The target is bacterioferritin.

Target sequence: MKAKEGVLDILNNVLVSELTAVHQYLLHAALCKHWGYNRLHEHFSHLAQEEVSHSSGLIDHILYLGGAPEIDHLDEVAAGKKVSDLLEADLAFERDDADVLRDGIAHCTKVGDFTTRHRLEEMIVDTEEHIDWFETQLCTIKQVGLERYLAEQIHSEKP

Starting binder sequence: MSESEKQEKKIATMAYVIALFAVTGSLSEERIEKLVKQQAEKIENEKELDIAKKIFEAFAKIFGSESAEKALSKLLEFYIEKKNQ

Here is the predicted structure of the unmutated complex.
């Protein structure tokens, strides 16, 4: 299958972002585990696994289109000194990713690549769910305070 | 960072990404082999090969992964084929 104009560039831009997300969420999972917030550790571990799935799907599709996946570089991974720093960095990251996905969907529509558009649409659904979750966490912190929020994060959701 | 160091970082990142997908089982062996073949073309010398080799060996050992071992074997095979051309 041959890619339409600009599609491989879009897919590789998204791929770099998704591979970066794998690293970032693994780091944040490890930080939360180190700090003793096991519920957050489990959630970040799940997010990292979703980003692995997104990355493998993009690699498959790039290869299907006869392209070469760009797997030899990542963007800078965000770190922080406390949970709220991680949540804020991750929310900003997901919002930027959603913008890239929206631009890619628009381009795929313009050039008539509907199989690529479909894949990007599946991904943006997950990205919007992530954004909603991060926004909810930050809103909860604002309502109950960081210490009370963190106290609920010590124990796993499924004891 | 020198051009040599930038190239070595790219090789290390590539090896890490392939090893990650090999140990998680997120890509089929066919897809991993195709990636390895493409990426072997980018390895220019024995130092770069050694960097990739060490990363694949580490993942194979830590995770007990036959898939990472197979990926390393294919990398070495394609590198040798490239050098003999």
């Amino acid at each position: 299958m041959k890619a339409k104009e600009g599609v491989l560039d879009i897919l590789n831009n998204v791929l770099v972002s998704e591979l970066t997300a794998v690293h970032q969420y693994l780091l944040h999972a490890a930080l939360c585990k180190h700090w003793g917030y096991n519920r957050l550790h489990e959630h970040f571990s799940h997010l990292a696994q979703e980003e692995v799935s997104h990355s493998s799907g993009l690699i498959d599709h790039i290869l299907y289109l006869g392209g070469a996946p760009e797997i030899d570089h990542l963007d800078e991974v965000a770190a922080g000194k406390k949970v709220s720093d991680l949540l804020e960095a991750d929310l900003a990251f997901e919002r930027d990713d959603a913008d890239v996905l929206r631009d890619g969907i628009a381009h795929c529509t313009k050039v008539g690549d509907f199989t690529t558009r479909h894949r990007l649409e599946e991904m943006i659904v997950d990205t919007e769910e992530h954004i909603d979750w991060f926004e909810t966490q930050l809103c909860t912190i604002k309502q109950v305070g960081l210490e009370r929020y963190l106290a609920e994060q010590i124990h796993s959701e499924k004891p | 960072m020198s051009e040599s160091e930038k190239q070595e970082k790219k090789i290390a990142t590539m090896a890490y990404v392939i090893a990650l997908f090999a140990v998680t089982g997120s890509l089929s062996e066919e897809r991993i082999e195709k990636l390895v073949k493409q990426q072997a073309e980018k390895i220019e010398n024995e130092k770069e090969l050694d960097i990739a080799k060490k990363i694949f060996e580490a993942f194979a050992k830590i995770f007990g992964s036959e898939s990472a071992e197979k990926a390393l074997s294919k990398l070495l095979e394609f590198y040798i084929e490239k050098k003999n051309q």

All structures and binding changes here are computed predictions, not lab measurements.

Step 1 makes the mutation Thr13→Leu in the first helix of the starting binder, our initial baseline. No effect on affinity is expected. Thr13 rests against the target's Asp72 and His73, and leucine keeps both contacts while also reaching Leu74. The added nonpolar contact brings no evident benefit, so Thr13 stays.

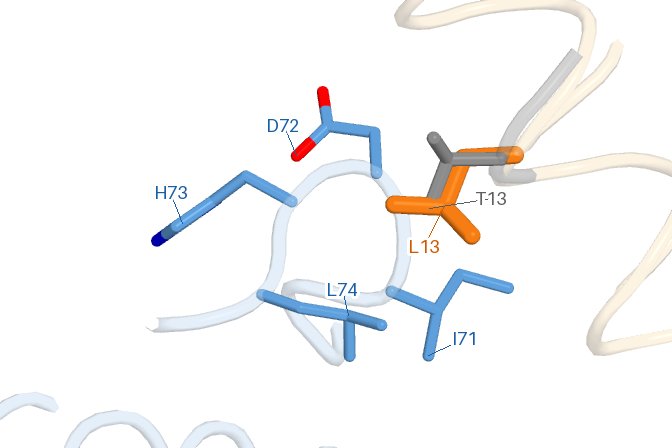
Thr13→Leu beside target Asp72, His73 and Leu74, with the old side chain in gray, the new one in orange and target residues in blue. In every panel, a dashed line is a polar contact in that particular model; a bond that most other predictions lack is treated as absent in the text.

Step 2 tries Met14→Leu, one position along. Benchmarked against the baseline, the variant ranks lower for predicted binding. Met14 lies against the target's Ile71 and Asp72, whereas the leucine variant cannot be placed reliably, leaving no new contacts to explain the drop. Met14 is retained.

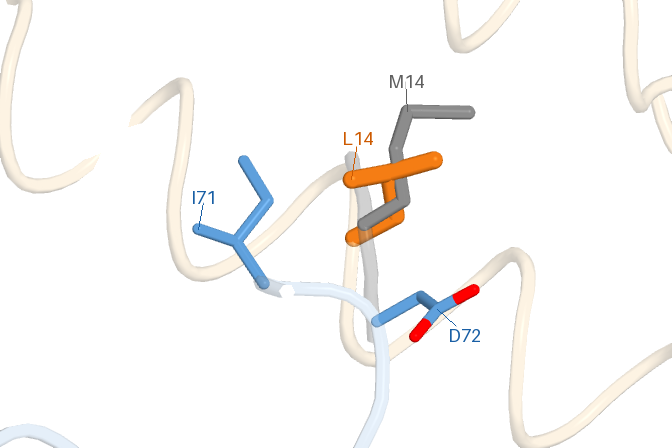
Met14→Leu, with target Ile71 and Asp72.

Step 3 combines Thr13→Arg and Phe21→Tyr in the first helix. We'd expect binding to be far weaker than the baseline's. Phe21 sits among the target's Leu19, Val52, Ser55, Ser56 and Ile59, a largely nonpolar patch where a tyrosine hydroxyl could be costly to bury. However, the variant has no dependable modelled arrangement, and arginine in place of the threonine beside target Asp72 and His73 could also be responsible. Neither mutation is kept.

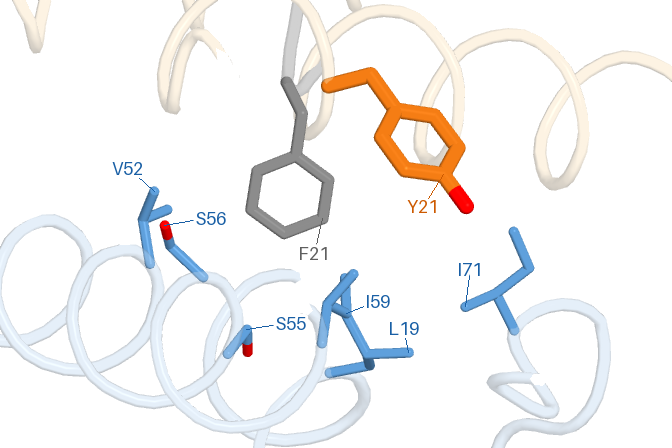
Phe21→Tyr among target Leu19, Val52, Ser55, Ser56 and Ile59.

Step 4 pairs Met14→Ser with Gln38→Glu, in the second helix. This binder is predicted to hold the target about as tightly as the baseline does. Serine, though much smaller than methionine, still meets the target's Ile71 and Asp72. Position 38 only grazes the target around Leu63 and Pro69 with either side chain, and binder Gln39 loses its contact with target Ile71. The baseline stands.

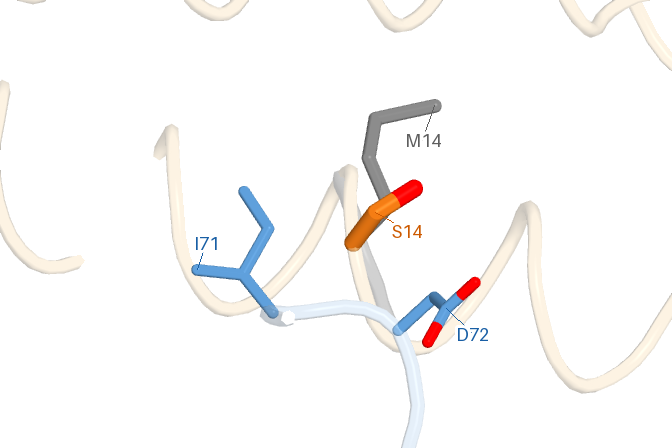
Met14→Ser next to target Ile71 and Asp72.

Step 5 introduces Leu27→Gly, in the loop between the first two helices, and Leu35→Phe, in the second helix. The prediction is that the pair greatly weakens binding. In the baseline, Leu27 covers target Ser56 and Ile59, and Leu35 meets target Ile59 and Pro69. The variant's placement is too uncertain to read contacts from. Glycine may strip away useful packing, or phenylalanine may crowd the interface, but the effects cannot be separated. Both leucines stay.

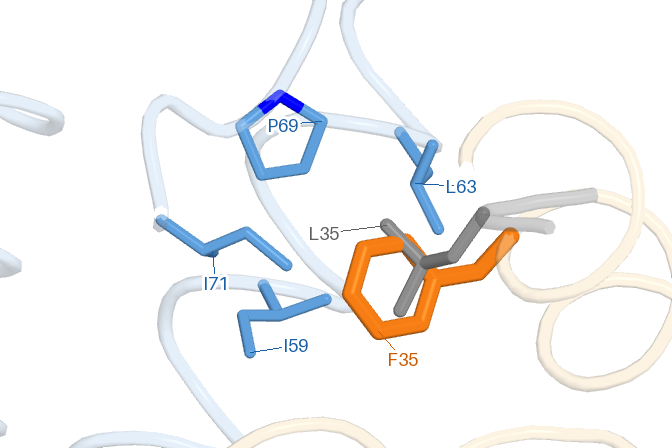
Leu35→Phe, with target Ile59, Leu63, Pro69 and Ile71.

Step 6 makes Val17→His and Leu20→Met in the first helix. The predicted effect on binding, judged against the baseline, is a large improvement. Val17 touches the target's Leu19 and Ile71. Histidine preserves those contacts, reaches target Leu74, and forms hydrogen bonds to target His23 and the backbone of Ile71. Binder Leu20 only brushes target Val22, while methionine settles against Val52. Elsewhere, binder Thr13 loses touch with target His73.

Histidine plausibly suits this spot because its ring can lie against nonpolar side chains while its nitrogens pair with nearby polar groups. Neither mutation is tested alone, though, so the gain belongs to the pair, and both enter the baseline.

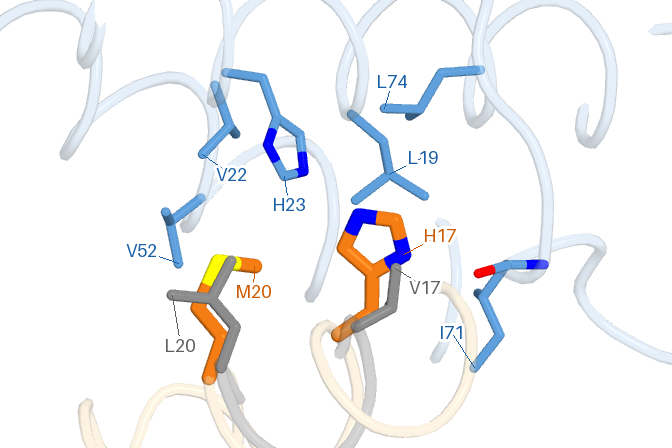
Val17→His and Leu20→Met, with target Leu19, Val22, His23, Val52, Ile71 and Leu74.

Step 7 tests Thr13→Val with Met14→His. The expected effect on affinity is negligible. Valine meets target Asp72 as threonine does, and histidine takes over methionine's contacts with target Ile71 and Asp72. Binder Ile18 parts from target Ile71, and binder Gln38 from target Gly67 and Ala68, at no apparent net cost. Neither mutation is carried forward.

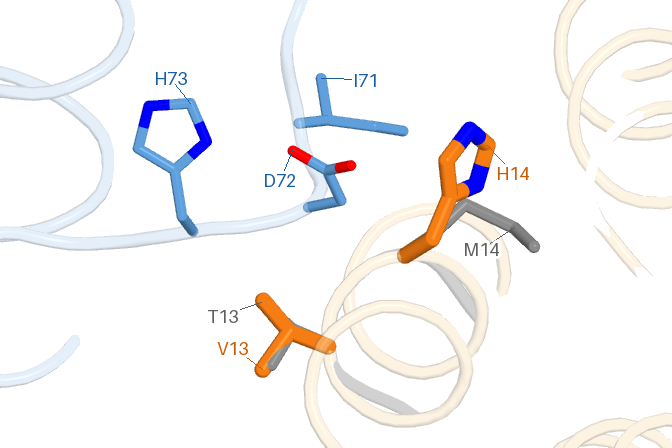
Thr13→Val and Met14→His beside target Ile71, Asp72 and His73.

Step 8 combines Met20→Trp and Phe21→Leu. Compared with the baseline, this variant ranks far lower for predicted binding. Tryptophan only skims target Val52, methionine's packing partner. Leucine keeps just a faint touch on target Ser56 and Ile59, giving up phenylalanine's contacts with Leu19, Val52 and Ser55. Thinner packing at one or both positions probably explains the loss, which comes despite a new hydrogen bond from binder Lys34 to the backbone of target Leu63. Both mutations are dropped.

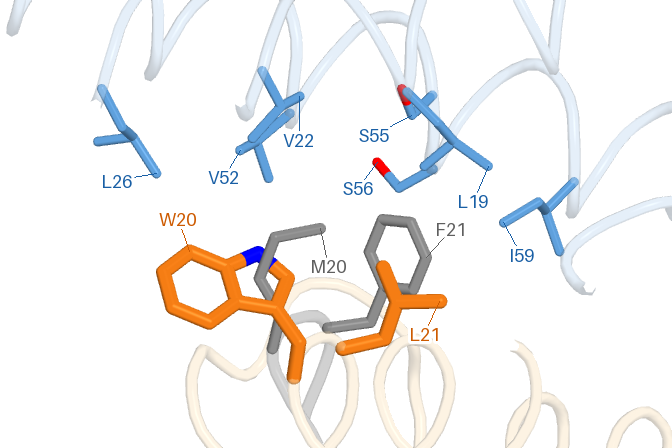
Met20→Trp and Phe21→Leu, with target Leu19, Val52, Ser55, Ser56 and Ile59.

Step 9 makes Ser26→Gly in the binder's loop. We'd expect binding on par with the baseline's. The backbone of Ser26 hydrogen-bonds to target Ser56, which glycine hardly touches. Binder Gln38 and Gln39 also lose hydrogen bonds to the target backbone at Gly67 and Pro69, and Gln39 leaves target Ile71. These contacts appear dispensable, but with nothing gained, Ser26 stays.

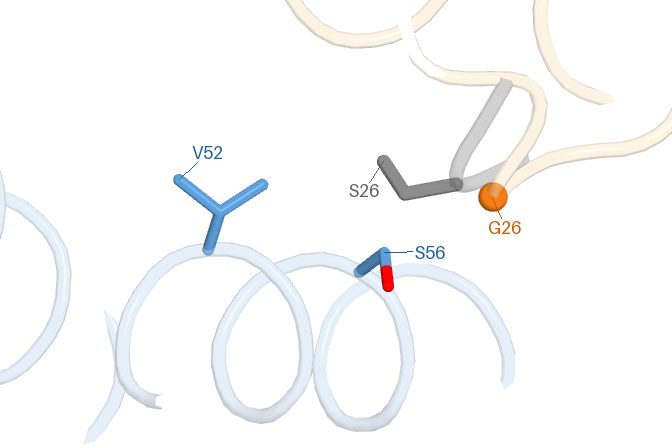
Ser26→Gly near target Val52 and Ser56.

Step 10 tries Ser4→Ala, near the start of the first helix. As modelled, this binder holds the target much as the baseline does. Neither residue makes a lasting contact with the target, which fits the neutral result. The baseline is unchanged.

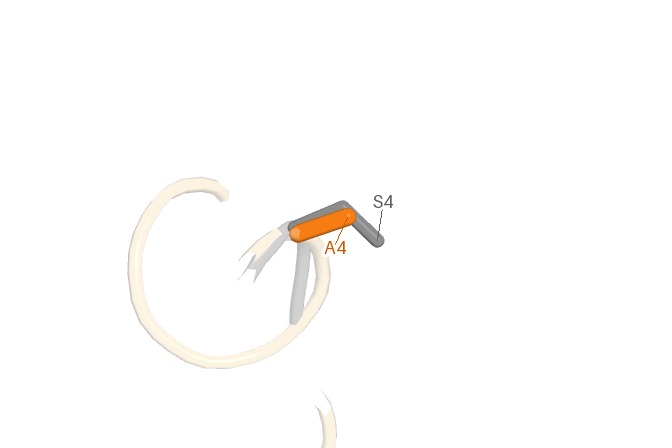
Ser4→Ala, with no target residue close enough to be drawn.

Step 11 introduces Gln38→Leu in the second helix. The prediction is that it strengthens binding. In the current baseline, Gln38 hydrogen-bonds to the backbone of target Gly67 and leans on Ala68, and leucine retains only the Ala68 contact. Binder Ile18 and Gln39 both come away from target Ile71, and Gln39 loses its hydrogen bond to the backbone of target Pro69. The contacts alone therefore don't explain the gain. Leucine may suit the small nonpolar Ala68 better than glutamine or glutamate, or may steady its own helix. Leu38 joins the baseline.

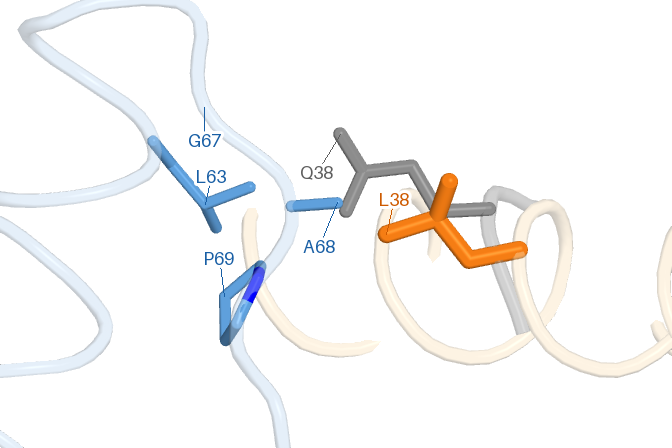
Gln38→Leu, with target Leu63, Gly67, Ala68 and Pro69.

Step 12 makes Arg31→Asn, earlier in the same helix. Judged against the baseline, its computed effect on binding is an improvement. Arginine forms a salt bridge with target Asp60 and lies against Leu63. Asparagine keeps the Leu63 contact and replaces the salt bridge with a hydrogen bond. A shorter side chain has less freedom to lose on binding, which may outweigh the loss of charge pairing. Asn31 is carried forward.

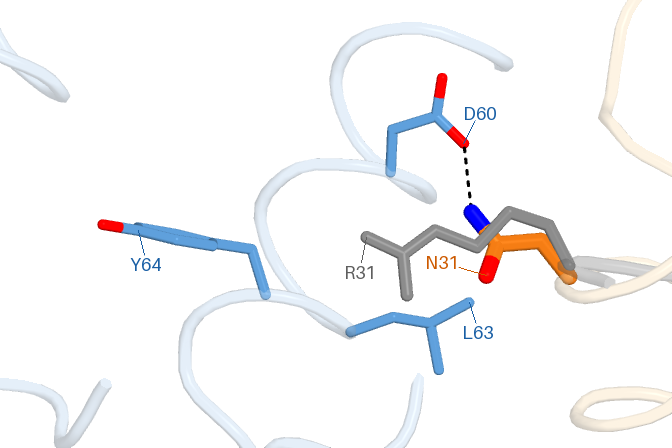
Arg31→Asn beside target Asp60, Leu63 and Tyr64.

Step 13 pairs Met14→His with Tyr16→His in the first helix. Little or no effect on affinity is expected. His14 again keeps methionine's contacts with target Ile71 and Asp72, while His16 only grazes target His23, against which the larger tyrosine rests. Binder Ser26 gains a backbone hydrogen bond to target Ser56, and binder Lys42 a salt bridge to target Asp72, perhaps offsetting the lighter packing. Neither mutation is adopted.

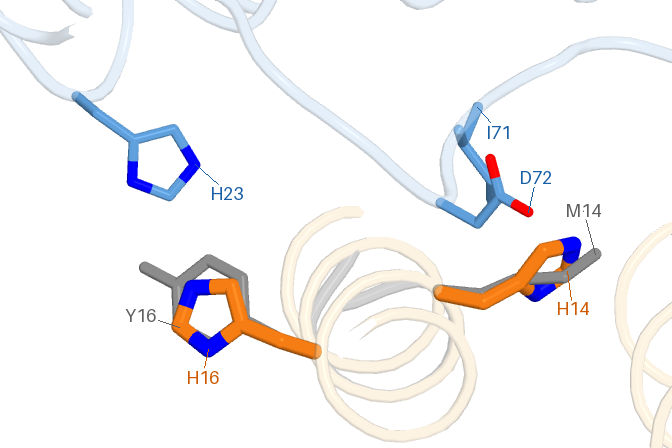
Met14→His and Tyr16→His, with target His23, Ile71 and Asp72.

Step 14 tests Phe21→Ser alone. Set against the baseline, the variant ranks far lower for predicted binding. Phenylalanine spans the target's Leu19, Val52, Ser55, Ser56 and Ile59, whereas serine holds no stable contact. Binder His17 also trades its hydrogen bond to target His23 for simple packing, while binder Tyr16 gains a hydrogen bond to that residue. Here the loss traces to position 21, most likely because a small polar side chain leaves the patch uncovered. Phe21 stays.

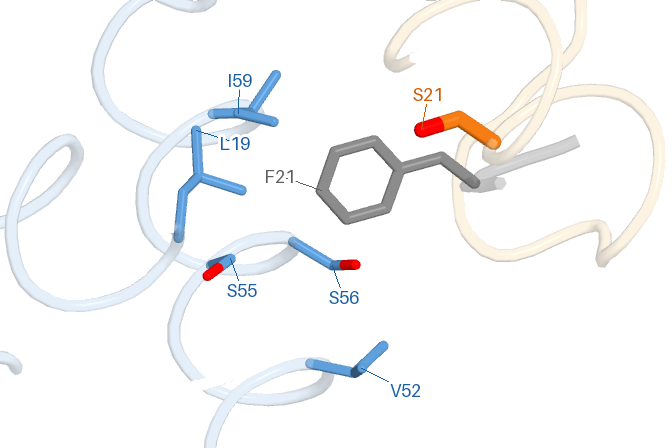
Phe21→Ser among target Leu19, Val52, Ser55, Ser56 and Ile59.

Step 15 combines Met14→Phe in the first helix with Lys34→Val in the second. We'd expect binding to roughly match the baseline's. Phenylalanine meets target Ile71 and Asp72 just as methionine does, and valine preserves lysine's contact with target Leu63. Since variants with serine, histidine and phenylalanine at position 14 all hold level, size alone seems unlikely to explain leucine's result in step 2. The baseline remains as it is.

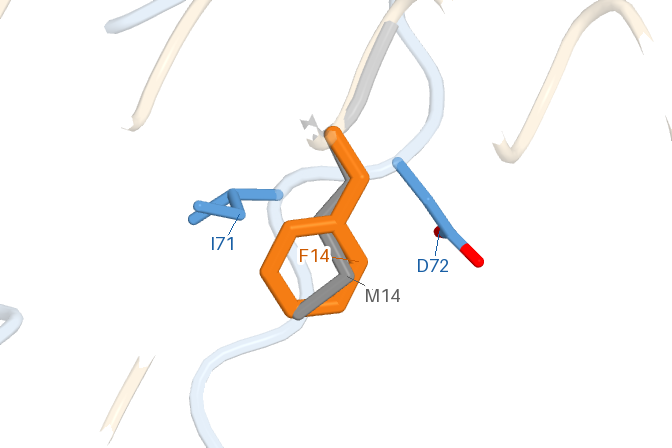
Met14→Phe next to target Ile71 and Asp72.

Step 16 makes Phe21→Trp together with Lys42→Gly, in the second helix. This binder is predicted to hold the target far more loosely than the baseline does. Tryptophan keeps target Leu19 and Ile59, reaches Ile71 and hydrogen-bonds to Ser56, but lacks phenylalanine's packing against Val52 and Ser55. Binder His17 loses target Leu74, while binder Leu35 gains target Leu63. Lys42 only brushes target Asp72, and glycine makes no lasting contact. The larger ring may fit the patch poorly, although glycine could also loosen the helix. Both mutations are discarded.

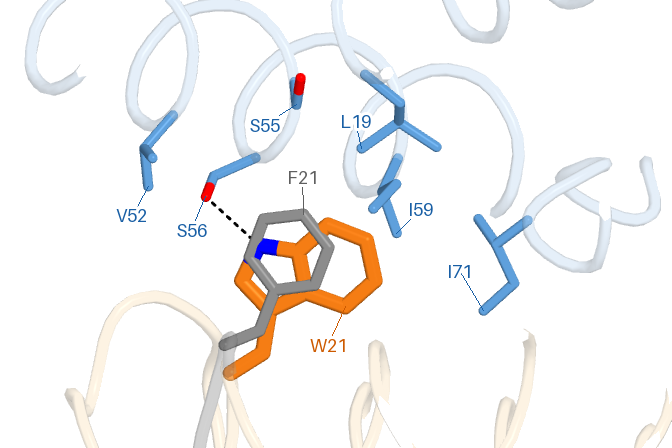
Phe21→Trp, with target Leu19, Val52, Ser55, Ser56, Ile59 and Ile71.

Step 17 tries Leu27→Phe in the loop. The prediction is that it weakens binding relative to the baseline. Phenylalanine retains leucine's contacts with target Ser56 and Ile59 and extends to Asp60, while binder Leu35 loses a contact with target Ile71. A nonpolar ring may be a poor neighbor for the charged aspartate, or its bulk may disturb nearby packing. Leu27 is retained.

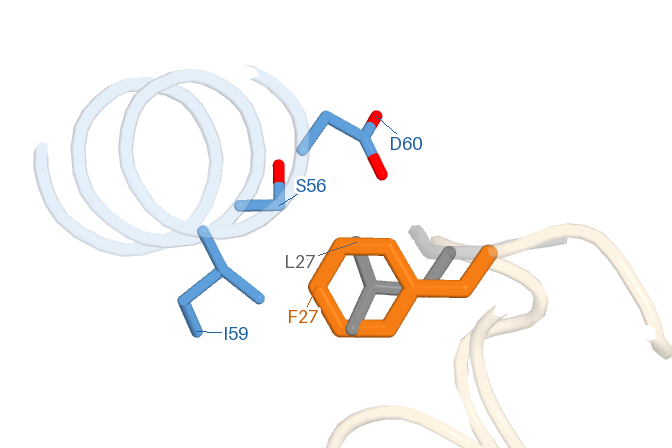
Leu27→Phe beside target Ser56, Ile59 and Asp60.

The best design overall carries Val17→His, Leu20→Met, Arg31→Asn and Gln38→Leu. It is predicted to bind far better than the starting binder, and its interface is modelled with confidence.

Final binder sequence: MSESEKQEKKIATMAYHIAMFAVTGSLSEENIEKLVKLQAEKIENEKELDIAKKIFEAFAKIFGSESAEKALSKLLEFYIEKKNQ

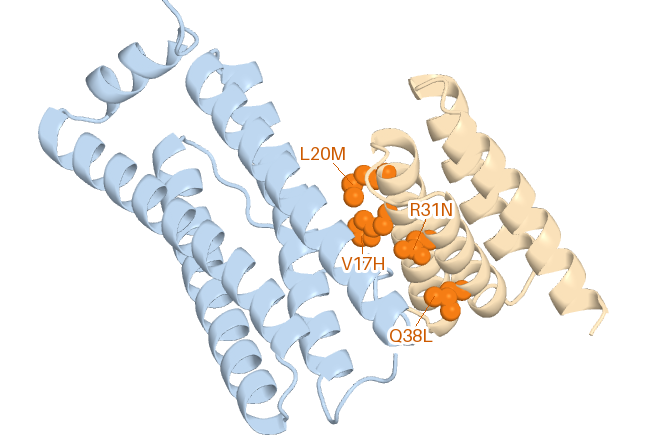
The whole final complex, with the target in pale blue, the binder in pale orange and the side chains that differ from the start as orange spheres.

The predictions favor a binder with phenylalanine at position 21, covering the target's Leu19, Val52, Ser55, Ser56 and Ile59, and leucines at 27 and 35 against target Ile59. They favor histidine at 17, which combines packing with hydrogen bonds to target His23 and the Ile71 backbone. That gain comes together with methionine at 20, although Met20 is not among the final design's steady contacts. On the second helix, they prefer a short, neutral hydrogen-bonding asparagine at 31 facing target Asp60, and a nonpolar leucine at 38 against target Ala68. Binder positions 4, 13, 14, 16, 26 and 34 accept some substitutions without predicted gain.

The main change to avoid is replacing Phe21: serine alone is strongly disfavored, as are the double mutants containing leucine, tyrosine or tryptophan there. The predictions also disfavor leucine at 14, phenylalanine at 27, and glycine at 27 combined with phenylalanine at 35. On this target, a side chain's fit appears to matter more than simply adding contacts.